Client: The target is a DUF5615 domain-containing protein from a Chloroflexota bacterium: MNIFVDENVPLQIVALLRAEGYQVEYVMRQVEDRIILENAYKQRALLITSDKDFERLVLDERKPTAGILLLRVSRTIPIRDRAKILVDVLKHRKNELQGAFTTLTEAIIDIRRPLP

The starting nanobody, numbered sequentially, is: QVQLQESGGGLVQAGGSLRLSCAASGRTSSIYAMGWFRQAPGKEREFVATILWSYNKTYYTDSVKGRFTISRDNAKNTVYLQMNSLKPDDTAVYYCAAAPGILFSISNPRDYDYWGQGTQVTVSS

In silico complex, binder last:
């Protein structure tokens, strides 16, 4: 699974994803959200982000995606535990994440699929 | 894999208190969330309260906020529901439930894999 991570995701989470063996491209500053989304789609990569603006681009503007995971786990949870929740979802739900707009908190996972 | 046993139900006058317990046994290391649902005669099972096991975060249905408190004892693998200021509308069979992973909805009974047998709570006027 190829993963794109935008600048709003903590670098410590990126390091833990790489330690778990994921191919992670970290998108550095100053790239527009639309371009990030296009590049992730071209590479069939899951885009992990904390930026709600991707919700509008995919659900309202109907931009194509190979999958987006909006990371909304509470900052009151230690960063290692936030990363562990994310890794558990990637390991056990990866097929459900494909092509979906997913919002992840510590309590729930909300998976929204575009209609065919 | 996980067995749940409720206790502490009974008959109480309105305004009274009860404490329910739910002891978990078996493969308890797999529990992510644990909570309580209730079912009155002729009604669907409804959410009461849930606690996230590792993070001590709690969730309540609106009608019990301020009156009910969910808590856990890590050493005993037990969840408690302290029910204060009980009303006749709280009369129901109370079920303990557990989920092994992240939920699609905290209030949906279908997201909970393991269930106890239920304990009757009756609140008289």
């Amino acid at each position: 699974m190829n993963i794109f991570v935008d600048e709003n995701v903590p670098l410590q989470i990126v390091a833990l994803l790489r330690a778990e063996g994921y191919q992670v491209e970290y998108v550095m500053r100053q790239v527009e959200d639309r371009i990030i989304l296009e590049n992730a789609y071209k590479q069939r990569a899951l885009l992990i982000t904390s930026d709600k603006d991707f919700e509008r681009l995919v659900l309202d503007e109907r931009k194509p995606t190979a999958g987006i995971l909006l990371l909304r786990v509470s900052r009151t949870i230690p960063i290692r535990d936030r990363a562990k929740i994310l890794v558990d979802v990637l390991k056990h739900r990866k097929n459900e994440l494909q092509g979906a707009f997913t919002t992840l908190t510590e309590a729930i996972i909300d998976i929204r699929r575009p209609l065919p | 894999q996980v067995q749940l046993q409720e206790s502490g139900g009974g008959l109480v006058q309105a305004g009274g208190s009860l404490r329910l317990s739910c002891a978990a046994s078996g493969r308890t290391s797999s529990i992510y969330a644990m909570g309580w649902f209730r079912q009155a005669p002729g009604k669907e099972r409804e959410f009461v309260a849930t606690i996230l096991w590792s993070y001590n975060k709690t969730y309540y249905t609106d009608s019990v906020k301020g009156r009910f408190t969910i808590s856990r004892d890590n050493a005993k693998n037990t969840v408690y529901l302290q029910m204060n200021s009980l009303k006749p509308d709280d009369t129901a069979v109370y079920y303990c439930a557990a989920a092994p992973g992240i939920l699609f909805s905290i209030s949906n009974p279908r997201d909970y894999d393991y269930w106890g047998q239920g304990t009757q709570v009756t609140v008289s006027s």

Consultant: Every structure and binding outcome here is computed, and none is measured.

Client: Rank Y32I/Y55I against the parent, our starting design. Which binds more strongly?

Consultant: The parent is predicted to. Its Y32, in CDR1, hydrogen-bonds to the backbone of target E106, while Y55, in CDR2, rests against target I77, D81 and I85. Isoleucine has neither tyrosine's hydroxyl nor its reach, and the variant finds no reliable placement. Either mutation could be responsible.

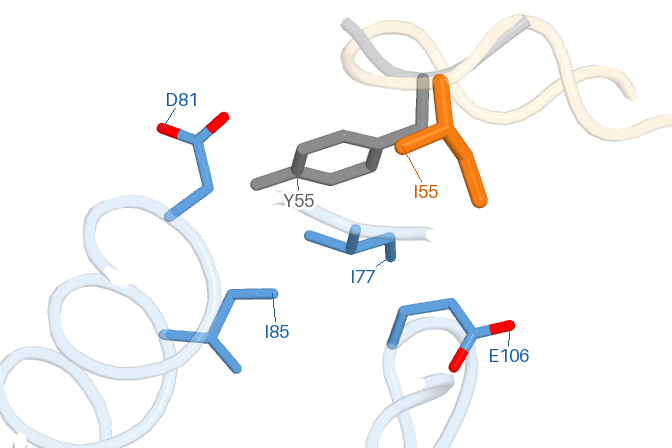
Y55I overlaid on the parent's pose near target I77, D81 and I85, with the old side chain gray, the new one orange and target residues blue. Each close-up shows one of several predicted models, with close polar atoms joined by dashes; only those that persist from model to model count as bonds in the text.

Client: Does Y55R/Y59Q weaken or strengthen binding?

Consultant: It weakens predicted binding, and the docking becomes uncertain. The binder loses two CDR2 rings, including Y59 against target A107. Arginine might have paired with target D81, but these flexible, polar side chains probably cover the nonpolar surfaces poorly.

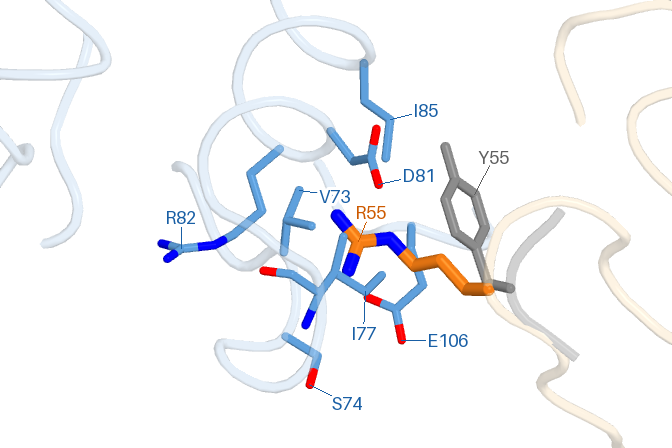
Y55R overlaid on the parent's pose near target I77, D81 and I85.

Client: If Y32R/L52T were built, would it beat the parent?

Consultant: Probably not; it is expected to fall short. Binder L52, in CDR2, touches target E106 and A107, and threonine is shorter and more polar. With the Y32 hydroxyl also gone, both mutations alter contacts with one target loop, which may be why no convincing complex emerges.

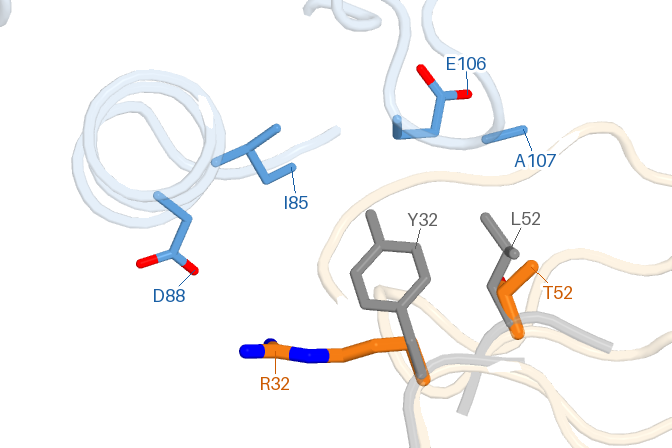
L52T and Y32R overlaid on the parent's pose near target E106 and A107.

Client: What's the verdict on L52Y/Y55D?

Consultant: Unfavorable: weaker predicted binding, with no dependable pose. Tyrosine may crowd the space that binder L52 fills, while aspartate puts a negative charge near target D81 and E106, inviting repulsion.

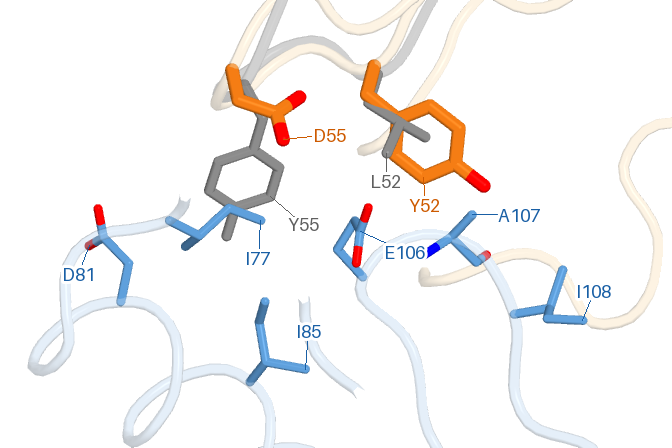
Y55D and L52Y overlaid on the parent's pose near target D81, E106 and A107.

Client: Is S29D/L103V/F104Y better, worse or the same?

Consultant: Better, by prediction, so it becomes the parent. In CDR3, F104 lies against target R93 and I109. Tyrosine keeps the I109 contact and hydrogen-bonds to R93 and E96 on a target helix. Binder V103 retains leucine's backbone pairing with target I109, though not with A107, and position 29 in CDR1 makes no steady contact either way. The added hydroxyl is the likeliest explanation, but it isn't isolated.

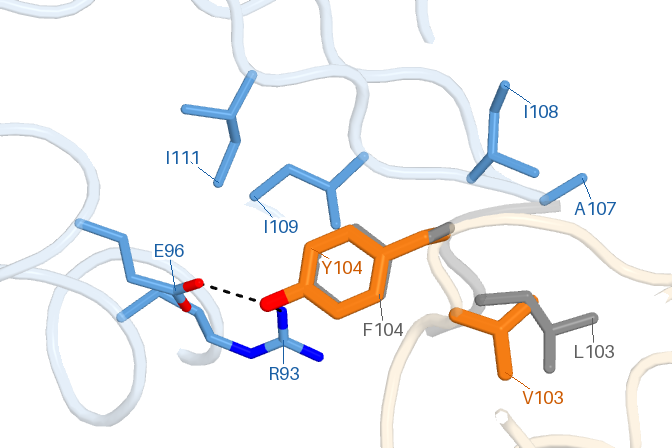
F104Y and L103V beside target R93, E96, A107 and I109.

Client: Which ranks higher, L52M/K57T or this new parent?

Consultant: The parent, by a wide predicted margin. Binder K57, in CDR2, forms a salt bridge with target E106, which short, neutral threonine cannot replace. Methionine also changes the shape of the neighboring L52 contact. The variant has no trustworthy pose, and I suspect the lost charge.

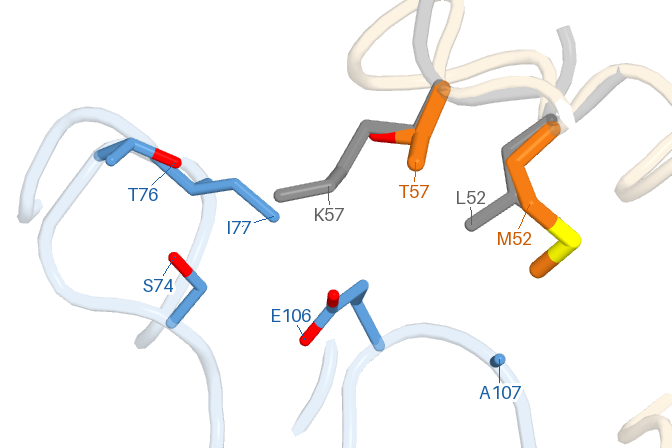
L52M and K57T overlaid on the parent's pose near target E106 and A107.

Client: Does Y55L/N56G/R110N strengthen binding or weaken it?

Consultant: It sharply weakens modelled binding, leaving the placement unresolved. Leucine keeps position 55 hydrophobic, though smaller. Neither binder N56 in CDR2 nor R110 in CDR3 has a steady target contact, so any effect from them may be on loop shape. The contacts don't identify a cause.

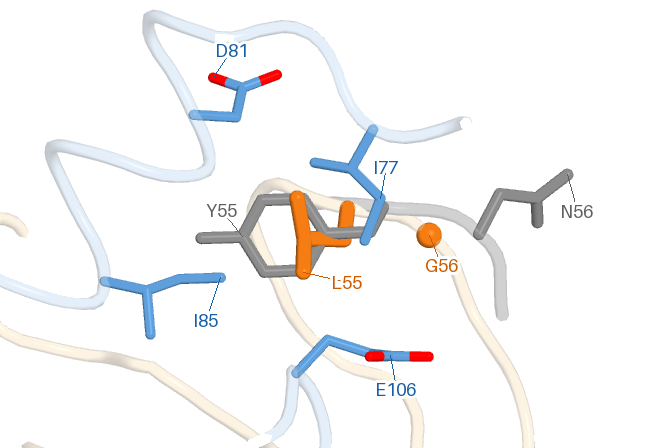
Y55L and N56G with target I77, D81, I85 and E106.

Client: Would Y32D/Y59R outperform the parent?

Consultant: Probably not; it is predicted to fall far short, with no settled docking. Aspartate lacks the reach and the donor hydroxyl of binder Y32, and it brings negative charge toward target E106. Arginine replaces the ring against target A107 with a charge that alanine's methyl group cannot complement.

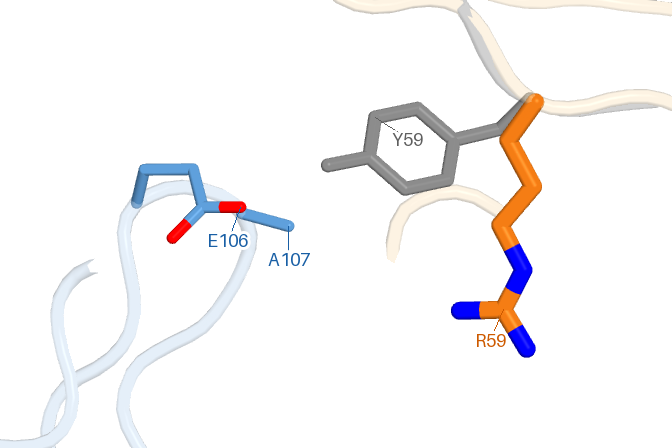
Y59R overlaid on the parent's pose near target E106 and A107.

Client: What's your verdict on Y32F/Y55G/V103F?

Consultant: Very unfavorable in the predictions, and the binding mode is unclear. Phenylalanine cannot make Y32's hydrogen bond, glycine strips away the side chain covering target I77, and a ring at binder 103 may disturb the backbone pairing with target I109. Any of these could contribute.

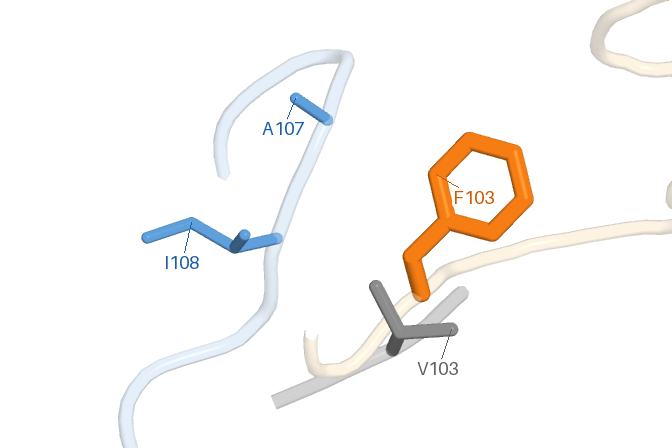
V103F beside target A107 and I108.

Client: Is V103L/I106P/R110D an improvement, a setback or a tie?

Consultant: A large predicted setback, with no credible pose. Leucine at 103 pairs with the target in the starting design, so I suspect the other mutations. Binder I106 only grazes target A107 and I108, but proline restricts the backbone, and R110D reverses a charge in the same loop. Either might reshape CDR3.

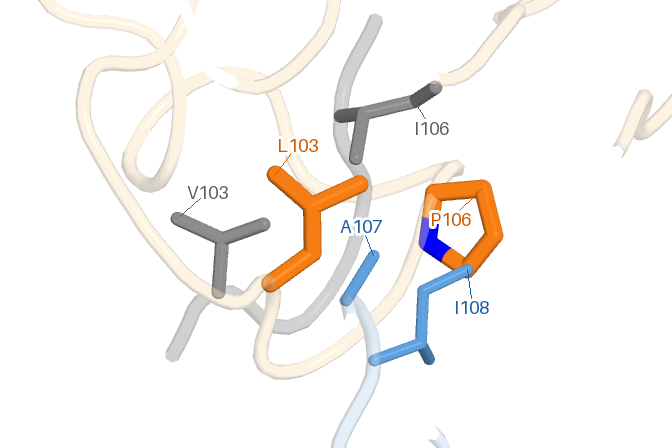
V103L and I106P beside target A107 and I108.

Client: Rank Y55L/G101L against the parent.

Consultant: The variant appears stronger in the predictions and is carried forward. Binder G101, in CDR3, has no steady contact, whereas leucine reaches target H92, and binder Y104 now also leans on target R93. L55 keeps target I77 and D81, trading I85 for E106. The extra coverage of the helix plausibly helps, though the mutations share the credit. Leucine at 55 can evidently be accommodated, shifting suspicion for its earlier failure toward N56G or R110N.

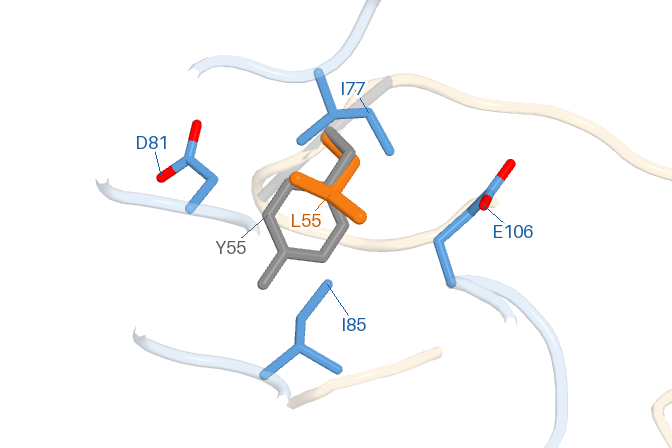
Y55L beside target I77, D81, I85 and E106.

Client: Does L55K/V103Y weaken or strengthen binding?

Consultant: It greatly weakens expected binding, and no firm pose remains. Lysine could suit target D81 and E106, but it also brings a charge beside nonpolar I77. Tyrosine, like phenylalanine earlier, adds bulk where the binder's backbone must approach target I109.

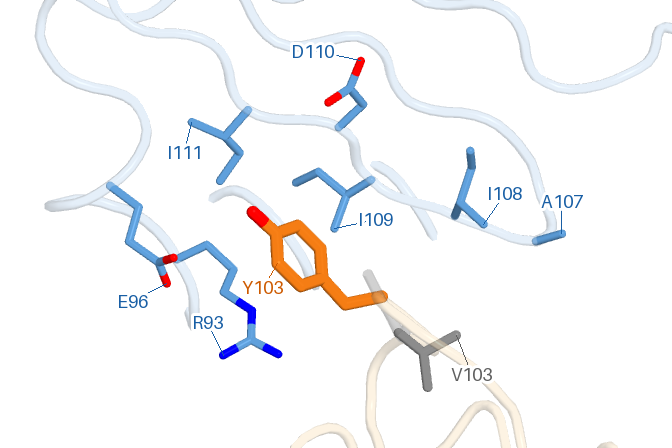
V103Y near target A107, I108 and I109.

Client: Assuming Y59F/Y104F/S105W were built, would it win?

Consultant: Probably not; it is predicted to trail badly, without a reliable placement. Y59F keeps a ring for target A107, but Y104F removes the hydroxyl that bonds to target R93 and E96. Binder S105 just brushes target I108, and tryptophan may be too large there.

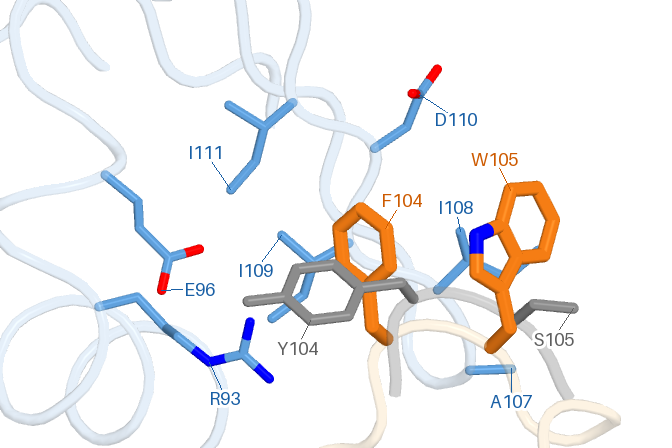
Y104F and S105W near target R93, E96, I108 and I109.

Client: And the verdict on L55F/Y104F?

Consultant: Unfavorable: weaker computed binding, although the complex holds. Binder F55 keeps leucine's contacts and regains target I85. F104 stays against target R93 and I109 and adds I111, but loses the hydrogen bonds to R93 and E96. Broader contact apparently doesn't compensate, which supports a role for the hydroxyl, though L55F could also cost something.

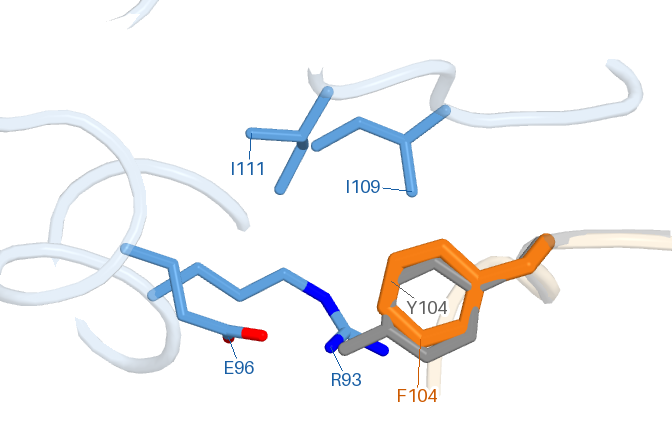
Y104F beside target R93, E96, I109 and I111.

Client: Is I102V/S105I better, worse or the same?

Consultant: Much worse by prediction, despite similar contacts. Like isoleucine, binder V102 touches target A107, I108 and I109 and makes a backbone hydrogen bond to R93. Position 105 still only skims target I108, while binder I106 loses its contact with target A107. Valine may fill the space less snugly, but the contacts don't explain so large a drop.

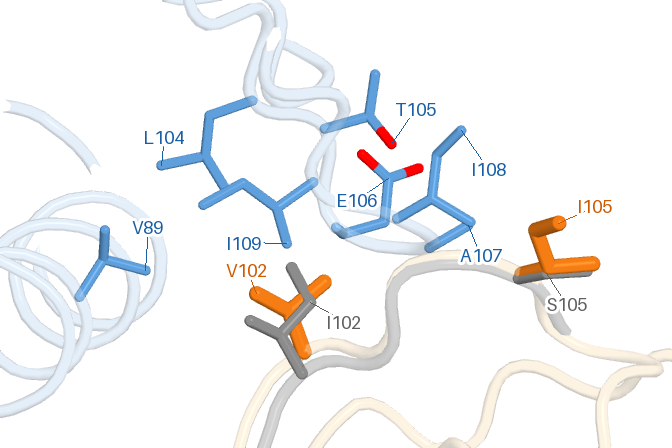
I102V and S105I near target A107, I108 and I109.

Client: Which binds more strongly, L101N/Y104F or the parent?

Consultant: The parent is predicted to, by far, and the variant's docking is uncertain. Polar asparagine replaces the leucine against target H92, while phenylalanine gives up the bonds to target R93 and E96. Since Y104F keeps a pose when paired with L55F, losing both holds on the helix may be what matters.

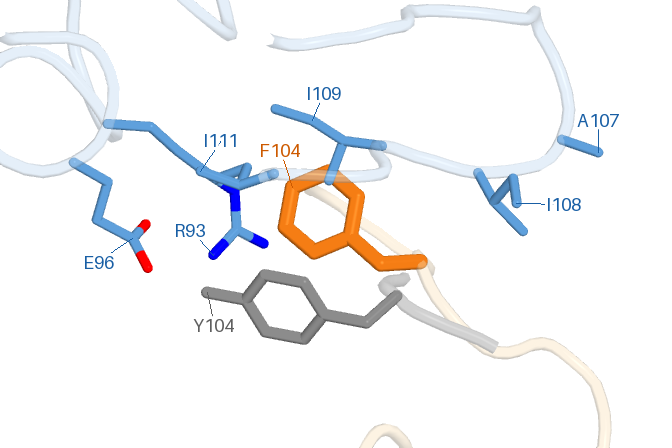
Y104F overlaid on the parent's pose near target R93, E96 and I109.

Client: Does A33S/N56G weaken or strengthen binding?

Consultant: It strengthens predicted binding and becomes the parent. Neither binder position contacts the target steadily, before or after, so the contacts offer no explanation. Serine beside Y32 and a flexible glycine between L55 and K57 might help the loops settle. With both Y55L and N56G now accepted, R110N is the main suspect in their earlier failure, although the background differs.

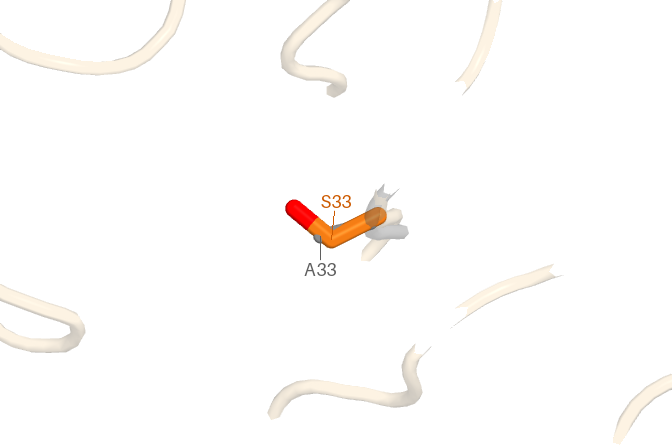
A33S, with no target residue close enough to be drawn.

Client: Would K57Q/L101F/I102Y beat that parent?

Consultant: Probably not; it is expected to fall far short, with no convincing pose. Glutamine gives up the salt bridge to target E106. The two rings may also crowd the places where binder L101 meets target H92 and I102 nestles against target A107, I108 and I109.

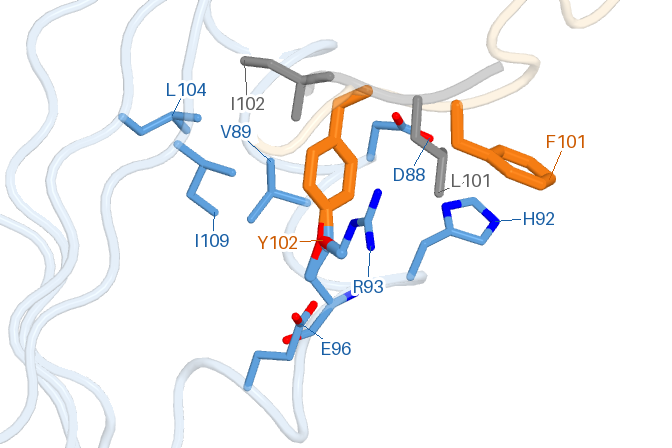
I102Y and L101F near target H92, R93 and I109.

Client: Which design is best overall?

Consultant: The one carrying S29D/A33S/Y55L/N56G/G101L/L103V/F104Y. It has a confidently modelled interface and is predicted to bind far better than the start. Its sequence is: QVQLQESGGGLVQAGGSLRLSCAASGRTDSIYSMGWFRQAPGKEREFVATILWSLGKTYYTDSVKGRFTISRDNAKNTVYLQMNSLKPDDTAVYYCAAAPLIVYSISNPRDYDYWGQGTQVTVSS

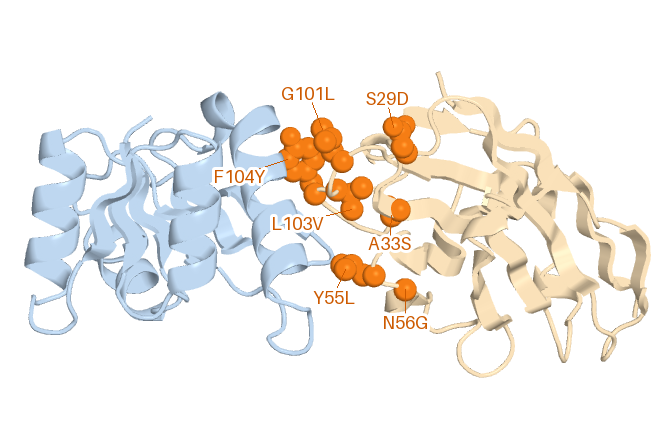
The whole final complex, with the target pale blue, the binder pale orange and side chains that differ from the start as orange spheres.

Client: What does this target want from a binder?

Consultant: The predictions favor a CDR3 that pairs with the target's strand at I109 while gripping the nearby helix. That means leucine at binder 101 for target H92, isoleucine at 102 for target A107 through I109, and a nonaromatic side chain such as valine at 103, whose backbone does the pairing. Tyrosine at 104 supplies a ring for target I109 and a hydroxyl for R93 and E96.

Around the target's E106 loop, they favor the binder's Y32 as a hydrogen-bond donor, K57 as a positive charge, L52 and Y59 for close packing, and a hydrophobic residue such as leucine at 55, reaching target I77.

They disfavor losing those hydrogen bonds or the salt bridge, putting charges at binder 55, adding bulk at 101 through 103 or at 105, shortening I102, and replacing R110 or putting proline at 106. Every step combines mutations, so each of these preferences is an inference.